The target is a UspA domain-containing protein from Bacillus, a member of the universal stress protein family. The sequence shown may be only one domain of it.

Target sequence: MRSIIVPIDGSRQSLAALRFAITIAKALGDELVLLSVHGSSQILGENMLRDAAAIAGQEGVPYRTKVRVGGNPTIEISFEANDPDVRCIVMGLRGSGSDAASGKTLGSVSQGLLQLVKCPITFVPYGD

The starting design is a 79-residue helical minibinder: MNEEDKKYLEMAFDSLARNLKMLFDDGMDPKLPKELKEEAKRAYLEYYGDDEDDLAFVKELVAELEKKFKEMEEENRKR

A model of the two together, with the target as the first chain:
């Protein structure tokens, strides 16, 4: 069984990415890896995954959650993507912390992952 | 958007094309990659729809994706 990494940061784009990943997982029989990279707190990281886990559970898609604490999100996500069972990453175009200055460009984590990760990445641009 | 931003968005579309091709290669239903391509196309056109220069560039990327996707469909039919 292969897996799809879905980084979750509480943004609407990350939840839109989750729904996209659910479509793939249902069709191919993949497991979702719901990943939070939190700066300092295991508990806050777990809280960010709560809504995503509820959605995956309601859809009947197998999933597991991972929280990484105290790392650079680009590095931590790329580390998880080194697992050979990973099919792809599905994530938001921008994260909750990257919407400050540059409009609708790819966020810094997304840019870094494009340079570091060997598996395919699908970004889901979602506007309000 | 500036030229660096355009390069990253081109890379994002290349990675999307790689994902769609993998779904053809690994999947049993050729309709799945088509449905995902249409959803991604709709999302990008909607997201960038407020700025005419950004939208024009995204339309170019979508057109290139559509061309690559037709090639993927043709390859899959020969299997």
């Amino acid at each position: 069984m292969r897996s799809i990494i879905v980084p979750i940061d509480g943004s609407r784009q990350s939840l839109a990415a989750l729904r996209f990943a659910i479509t793939i997982a249902k069709a191919l029989g993949d497991e979702l890896v719901l990943l939070s990279v939190h700066g300092s707190s295991q508990i806050l990281g777990e809280n960010m995954l709560r809504d995503a886990a509820a959605i995956a559970g309601q859809e009947g898609v197998p999933y597991r959650t991972k929280v990484r604490v105290g790392g650079n999100p680009t590095i931590e996500i790329s580390f998880e993507a080194n697992d050979p069972d990973v099919r792809c990453i599905v994530m938001g175009l921008r994260g909750s912390g990257s919407d400050a200055a540059s409009g609708k460009t790819l966020g810094s984590v997304s840019q870094g992952l494009l340079q570091l990760v060997k598996c395919p990445i699908t970004f889901v641009p979602y506007g309000d | 958007m500036n030229e660096e931003d355009k390069k990253y968005l081109e890379m994002a579309f290349d990675s999307l094309a790689r994902n769609l091709k993998m779904l053809f290669d690994d999947g049993m239903d050729p309709k799945l990659p088509k449905e995902l391509k249409e959803e991604a196309k709709r999302a990008y056109l909607e997201y960038y729809g407020d700025d005419e220069d950004d939208l024009a560039f995204v339309k170019e990327l979508v057109a290139e994706l559509e061309k690559k996707f037709k090639e993927m469909e043709e390859e899959n039919r020969k299997r």

The site on the target spans a strand (I121 to V124), helical residues including F20, I24, Q111 and Q115, and loops bearing R2, R87, L93 and K104. All structures and outcomes here come from computation, with nothing measured by experiment.

Each mutant is made from the template, the best design so far, and replaces it only if predicted to bind better.

## Mutant 1

Problem: Binder Y8, in helix 1, lies against target Q111 and Q115 and hydrogen-bonds to Q115. Is Y8→F bad news for binding?

Solution: Yes, predicted binding suffers badly. The pose shifts, and F8 settles among target residues including L93, L106, L114 and F123. The lost hydroxyl probably helps hold the helix in place beside the glutamines.

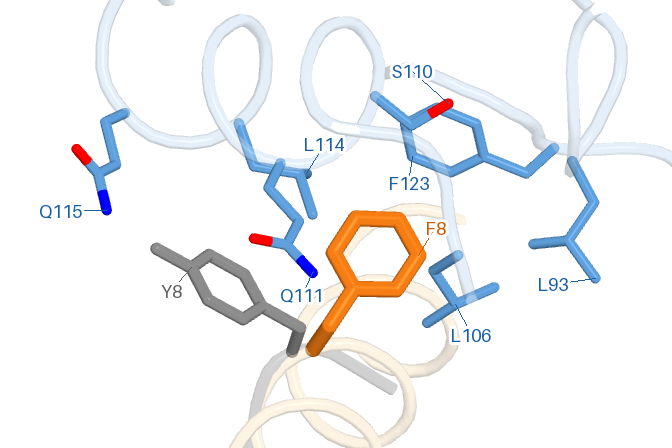
Y8→F near target Q111, L114 and Q115, with the old side chain gray, the new one orange and target residues blue. Dashes in these pictures mark polar contacts in a single prediction; the text counts only contacts that most of the models share.

## Mutant 2

Problem: In helix 1, binder S15 hydrogen-bonds to the backbone of target I121, while binder R18 bonds to the backbone of target K118 and touches P120. What's the verdict on S15→L with R18→N?

Solution: Unfavorable: predicted binding is much weaker, with no reliable pose. Leucine cannot make serine's bond and asparagine lacks arginine's reach, so either could be responsible.

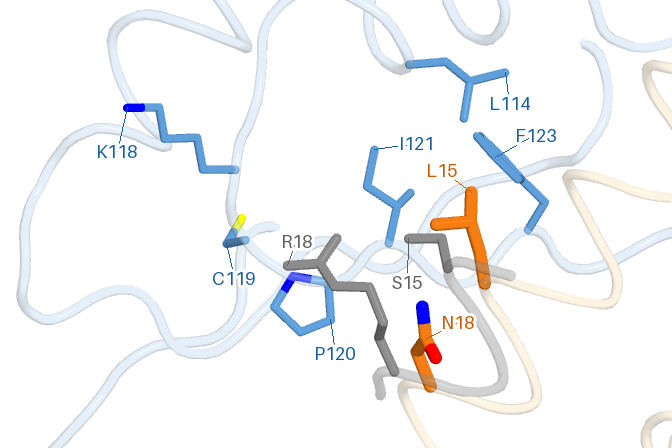
S15→L and R18→N near target K118, P120 and I121.

## Mutant 3

Problem: In helix 1, binder D5 touches target T105, and binder A12 touches target F123. Following D5→Q and A12→Y, how does binding compare with the template's?

Solution: It is predicted to be far worse, and the placement becomes uncertain. Tyrosine may not fit in alanine's space, though the edits are not tested separately.

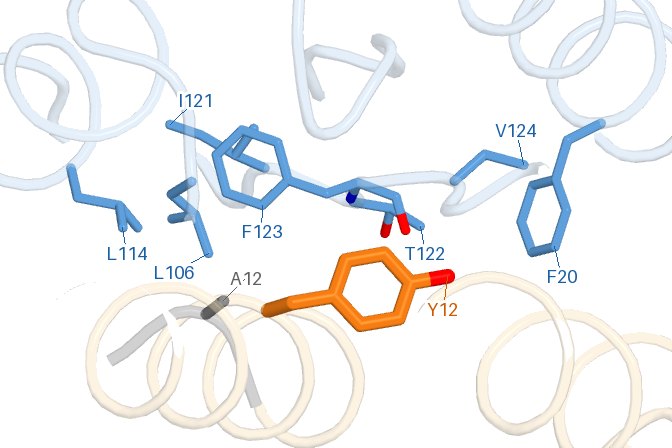
A12→Y, overlaid on the template's pose, near target L106, L114 and F123.

## Mutant 4

Problem: Binder M22, in helix 1, rests on target R87 and P120. Say we make M22→Q. Gain, loss, or no real change?

Solution: A predicted gain, making this the template. Q22 keeps contact with target R87 and hydrogen-bonds to its backbone. A polar side chain seems to suit this charged edge of the site.

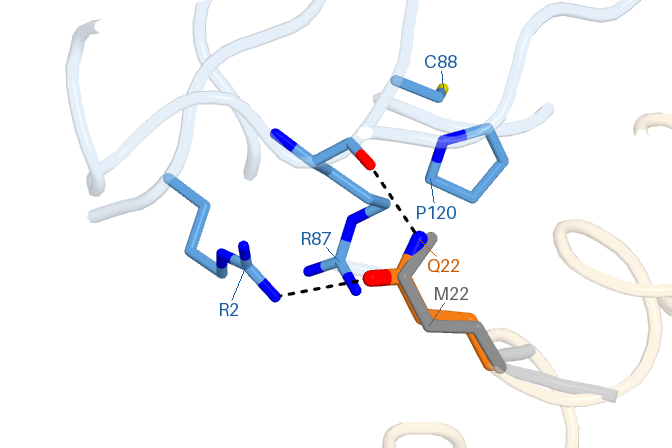
M22→Q near target R2, R87 and P120.

## Mutant 5

Problem: Binder K34, in helix 2, has no lasting contact with the target. Would K34→R make any difference to binding?

Solution: Yes, it is predicted to weaken. R34 makes no lasting contact either. Binder M28 and L32 adjust against the target, but the contacts do not explain the loss.

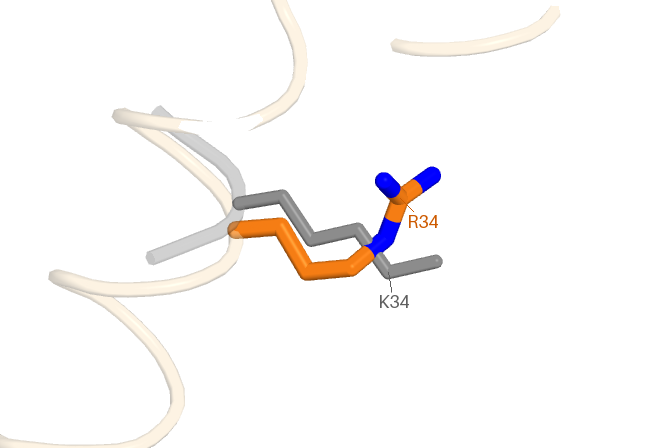
K34→R, with no target residue close enough to show.

## Mutant 6

Problem: Binder Y8 hydrogen-bonds to target Q115, and binder M11, a turn further along, lies on target L114. Are Y8→T and M11→W bad news?

Solution: Yes, predicted binding drops sharply, and no dependable pose emerges. Threonine is probably too short to reach Q115, and tryptophan may crowd L114.

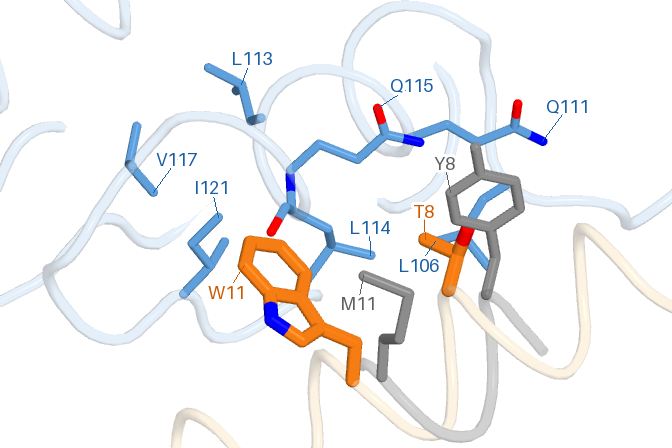
Y8→T and M11→W, overlaid on the template's pose, near target Q111, L114 and Q115.

## Mutant 7

Problem: Binder L9, in helix 1, only grazes target L106. What's the verdict on L9→I?

Solution: Unfavorable: weaker predicted binding. I9 touches target T105, and binder Y8 switches its hydrogen bond from target Q115 to Q111. Branching close to the backbone may nudge the helix out of position.

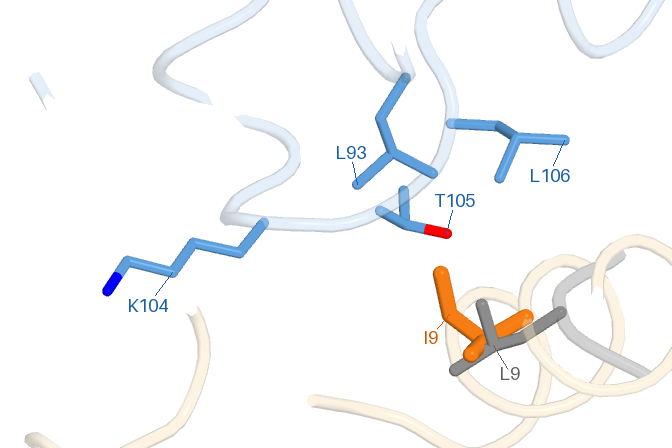
L9→I near target T105 and L106.

## Mutant 8

Problem: Binder D5 touches target T105, and binder D26 forms salt bridges with target R2 and R87. Binder Y48, in helix 2, contacts target L93 and K104, bonding to the latter's backbone. How does the binder compare after D5→E, D26→S and Y48→F?

Solution: It is predicted to bind far worse, without a trustworthy pose. Losing the salt bridges is a plausible cause, but no edit is isolated.

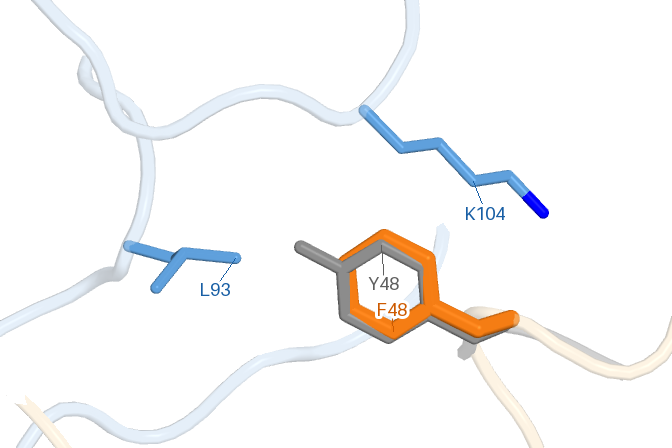
Y48→F, overlaid on the template's pose, near target L93 and K104.

## Mutant 9

Problem: Binder Y47, in helix 2, lies against target L93, K104, P125, Y126 and G127. Does Y47→Q bring gain, loss, or no real change?

Solution: A large predicted loss. Q47 merely brushes target Q13, K104, P125 and Y126. The broad ring apparently fills a space between loops that a slim amide cannot.

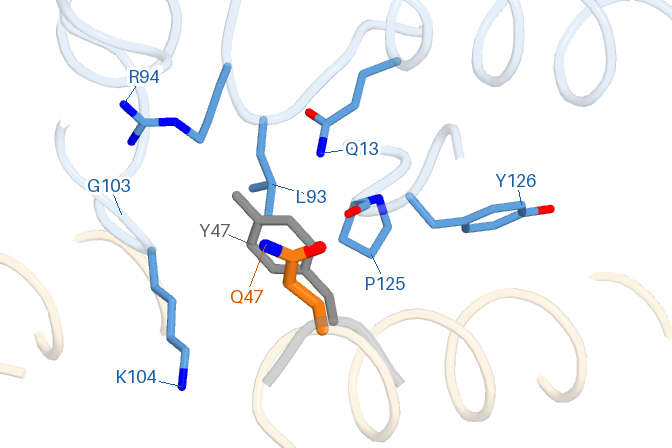
Y47→Q near target L93, K104, P125 and Y126.

## Mutant 10

Problem: Binder Y44, in helix 2, sits against target P125. Would Y44→K change binding?

Solution: Yes, it is predicted to be much weaker, with no clear pose. Aromatic rings pack well on proline, and a flexible, charged lysine is probably a poor substitute.

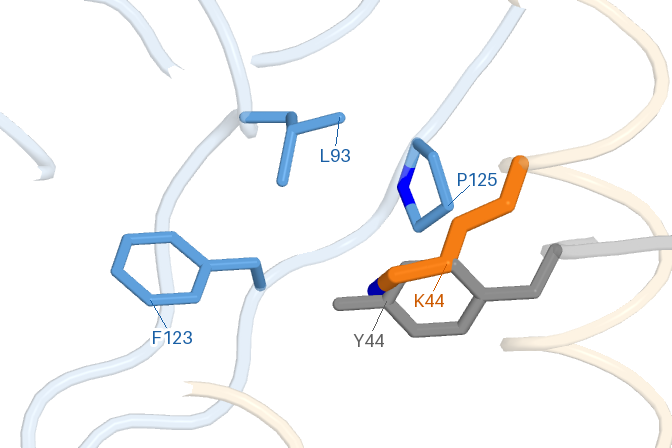
Y44→K, overlaid on the template's pose, near target L93, F123 and P125.

## Mutant 11

Problem: Binder Y8 touches target Q111 and hydrogen-bonds to Q115. Is Y8→R bad news?

Solution: Yes, predicted binding suffers, though less than with phenylalanine. R8 touches target L106 and bonds to Q111, leaving Q115. A polar tip seems to help here, with tyrosine's shape fitting best.

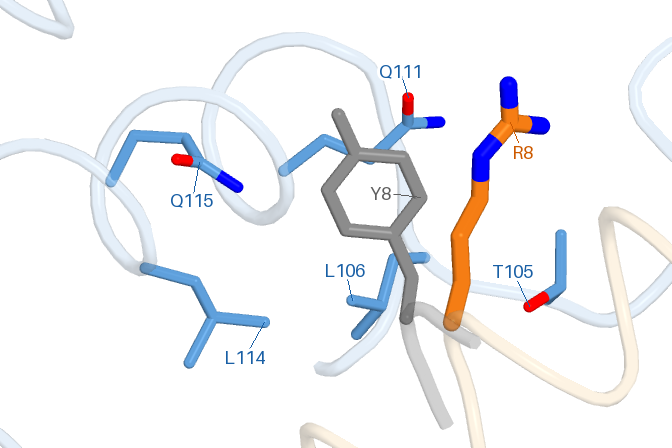
Y8→R near target L106, Q111 and Q115.

## Mutant 12

Problem: Binder S15 bonds to the backbone of target I121, and binder Y44 rests on target P125. What's the verdict on S15→N with Y44→S?

Solution: Unfavorable: predicted binding falls steeply, and the pose is unresolved. Losing the ring at 44 may suffice, so the effect of asparagine at 15 remains unclear.

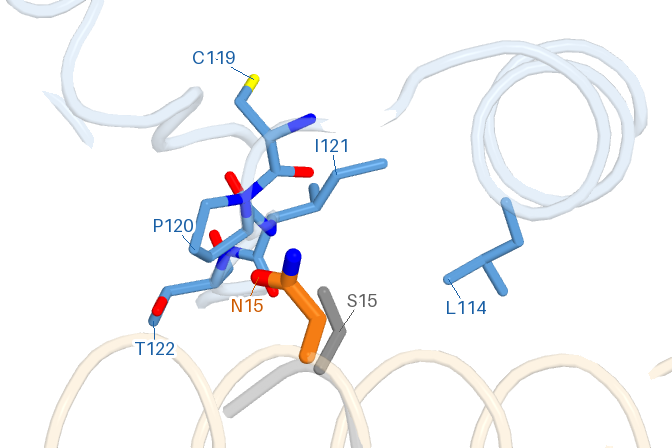
S15→N, overlaid on the template's pose, near target P120, I121 and T122.

## Mutant 13

Problem: Binder N19, in helix 1, touches target C88 and P120 and hydrogen-bonds to T122. Following N19→L, how does binding compare?

Solution: It is predicted to be worse. L19 contacts target R87, C88 and P120 but cannot bond to T122, and binder Q22 loses its backbone bond to target R87. Nonpolar packing apparently cannot replace these bonds.

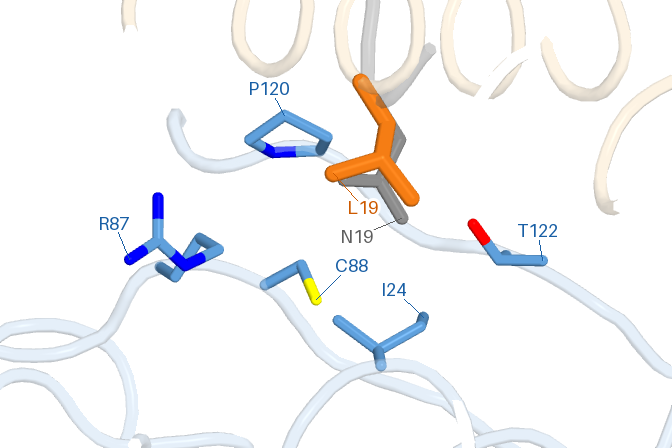
N19→L near target C88, P120 and T122.

## Mutant 14

Problem: In helix 2, binder A40 scarcely reaches target F20, while binder Y48 touches target L93 and K104 and bonds to K104's backbone. Say we make A40→M and Y48→F. Gain, loss, or no real change?

Solution: A predicted gain, and both edits enter the template. M40 reaches target F20 and V124, while F48 keeps its packing without the hydrogen bond. Binder Y44 gains a bond to the backbone of target F123. A closer nonpolar fit may help, but neither edit can take sole credit.

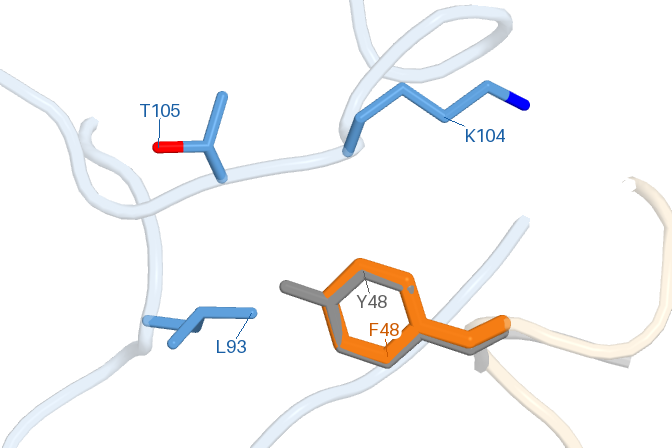
Y48→F near target L93, K104 and T105.

## Mutant 15

Problem: Binder L36, in helix 2, lies on target F20, T23 and I24. Binder Y44 touches target P125 and bonds to F123's backbone. Would L36→N with Y44→W change binding?

Solution: Yes, it is predicted to be far weaker, with no convincing pose. Asparagine may suit the greasy patch poorly, and tryptophan lacks tyrosine's hydroxyl. Either could matter.

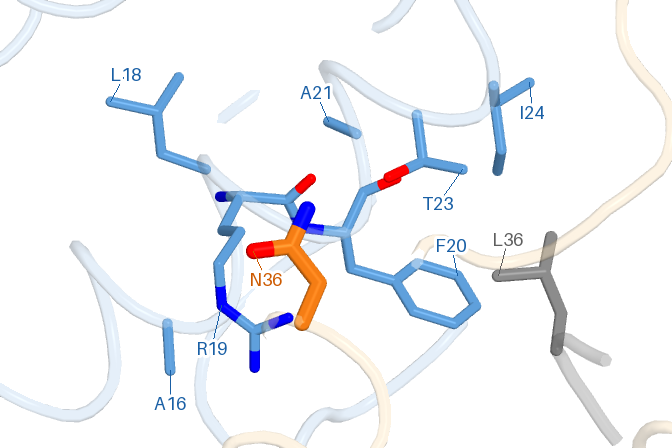
L36→N, overlaid on the template's pose, near target F20, T23 and I24.

## Mutant 16

Problem: Binder R18 and Y44 bond to the backbones of target K118 and F123, respectively. Binder D54, in helix 3, makes no lasting target contact. Are R18→Y, Y44→M and D54→Q bad news?

Solution: Yes, predicted binding suffers greatly, and the placement is unreliable. The edits cannot be separated, but the result fits a preference for tyrosine at 44.

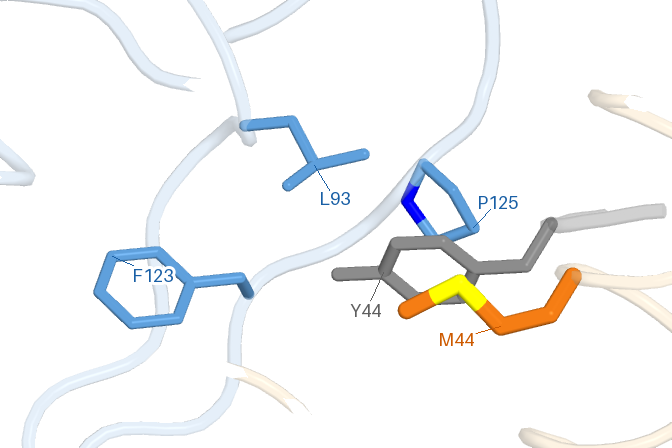
Y44→M near target L93, F123 and P125.

## Mutant 17

Problem: Binder L23, in helix 1, touches target I24. Binder P33 and E46, in helix 2, have no lasting target contacts. What's the verdict on L23→F, P33→V and E46→D?

Solution: Favorable: stronger predicted binding, so all three join the template. F23 still touches target I24, while V33 and D46 make no lasting contact. Binder M28 gains contact with target I24 and A27, and binder L32 with target T23. Tighter packing on this target helix may explain the gain, but the responsible edit is unknown.

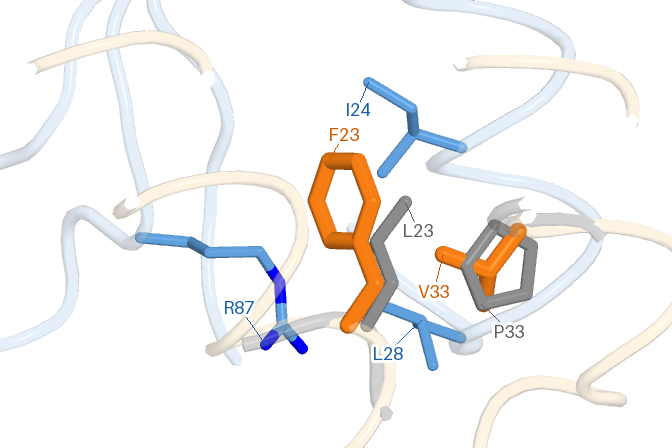
L23→F and P33→V, with target I24, L28 and R87.

## Mutant 18

Problem: Binder R18 touches target P120 and bonds to K118's backbone, while binder Q22 bonds to the backbone of target R87. How does binding compare after R18→I and Q22→D?

Solution: It is predicted to be comparable, so the template stays. I18 keeps only the P120 contact, and D22 forms salt bridges with target R2 and R87. These may offset the lost hydrogen bonds.

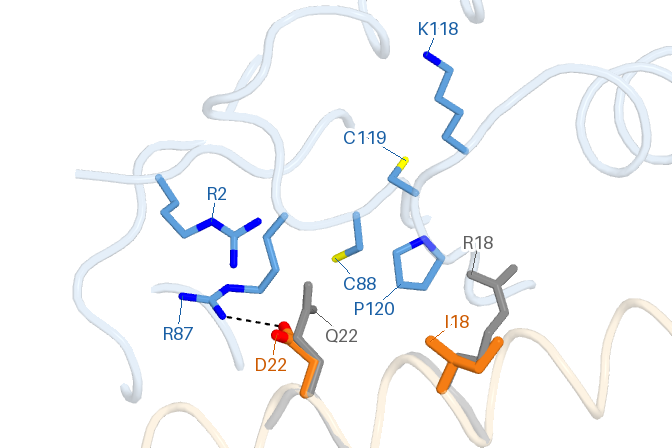
R18→I and Q22→D near target R2, R87, K118 and P120.

## Mutant 19

Problem: Binder M40 rests on target F20 and V124. Does M40→S bring gain, loss, or no real change?

Solution: No real change is predicted, and the template keeps M40. S40 only skims target F20, and binder Y44 loses its bond to target F123. Neither methionine's packing nor that bond appears essential, which cautions against crediting A40→M for the gain in mutant 14.

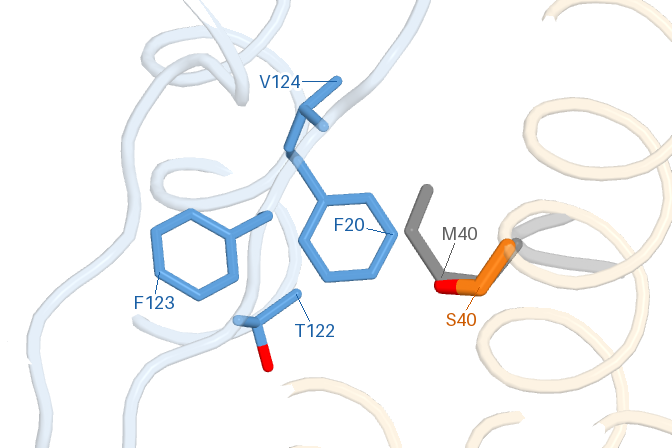
M40→S near target F20 and V124.

## What the target wants

The best design is mutant 17, which carries M22→Q, L23→F, P33→V, A40→M, E46→D and Y48→F. It has a confidently modelled interface and is predicted to bind far better than the starting design.

Final sequence: MNEEDKKYLEMAFDSLARNLKQFFDDGMDPKLVKELKEEMKRAYLDYFGDDEDDLAFVKELVAELEKKFKEMEEENRKR

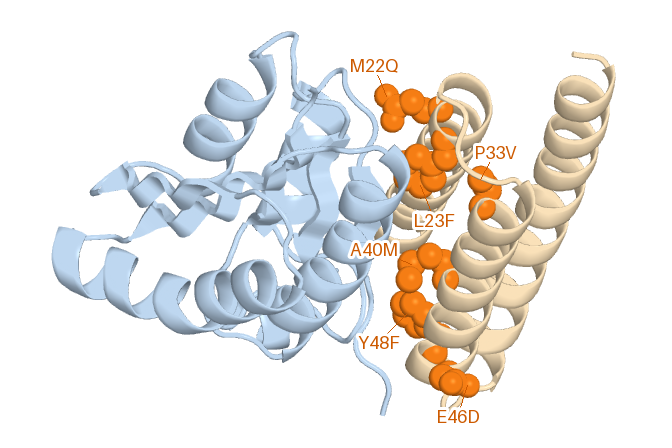
The whole final complex, with the target pale blue, the binder pale orange and side chains that differ from the start as orange spheres.

On binder helix 1, the predictions favor well-placed hydrogen bonding: Y8 to target Q115, N19 to target T122, and glutamine over methionine at 22, beside target R87. Leucine is preferred to isoleucine at 9. On helix 2, they favor tyrosines at 44 and 47, against target P125 and the neighboring loops.

Evidence from combined edits is less certain. It supports keeping binder A12 and S15 small, D26 acidic beside target R2 and R87, and positions 23 and 36 nonpolar against the target helix bearing F20 and I24. Position 48 can do without its hydroxyl, and 18 and 22 tolerate a paired change. Position 40 accepts either methionine or serine.

The predictions argue against removing the polar groups at binder positions 8 and 19, replacing the rings at 44 and 47, or assuming that an edit away from the interface is harmless.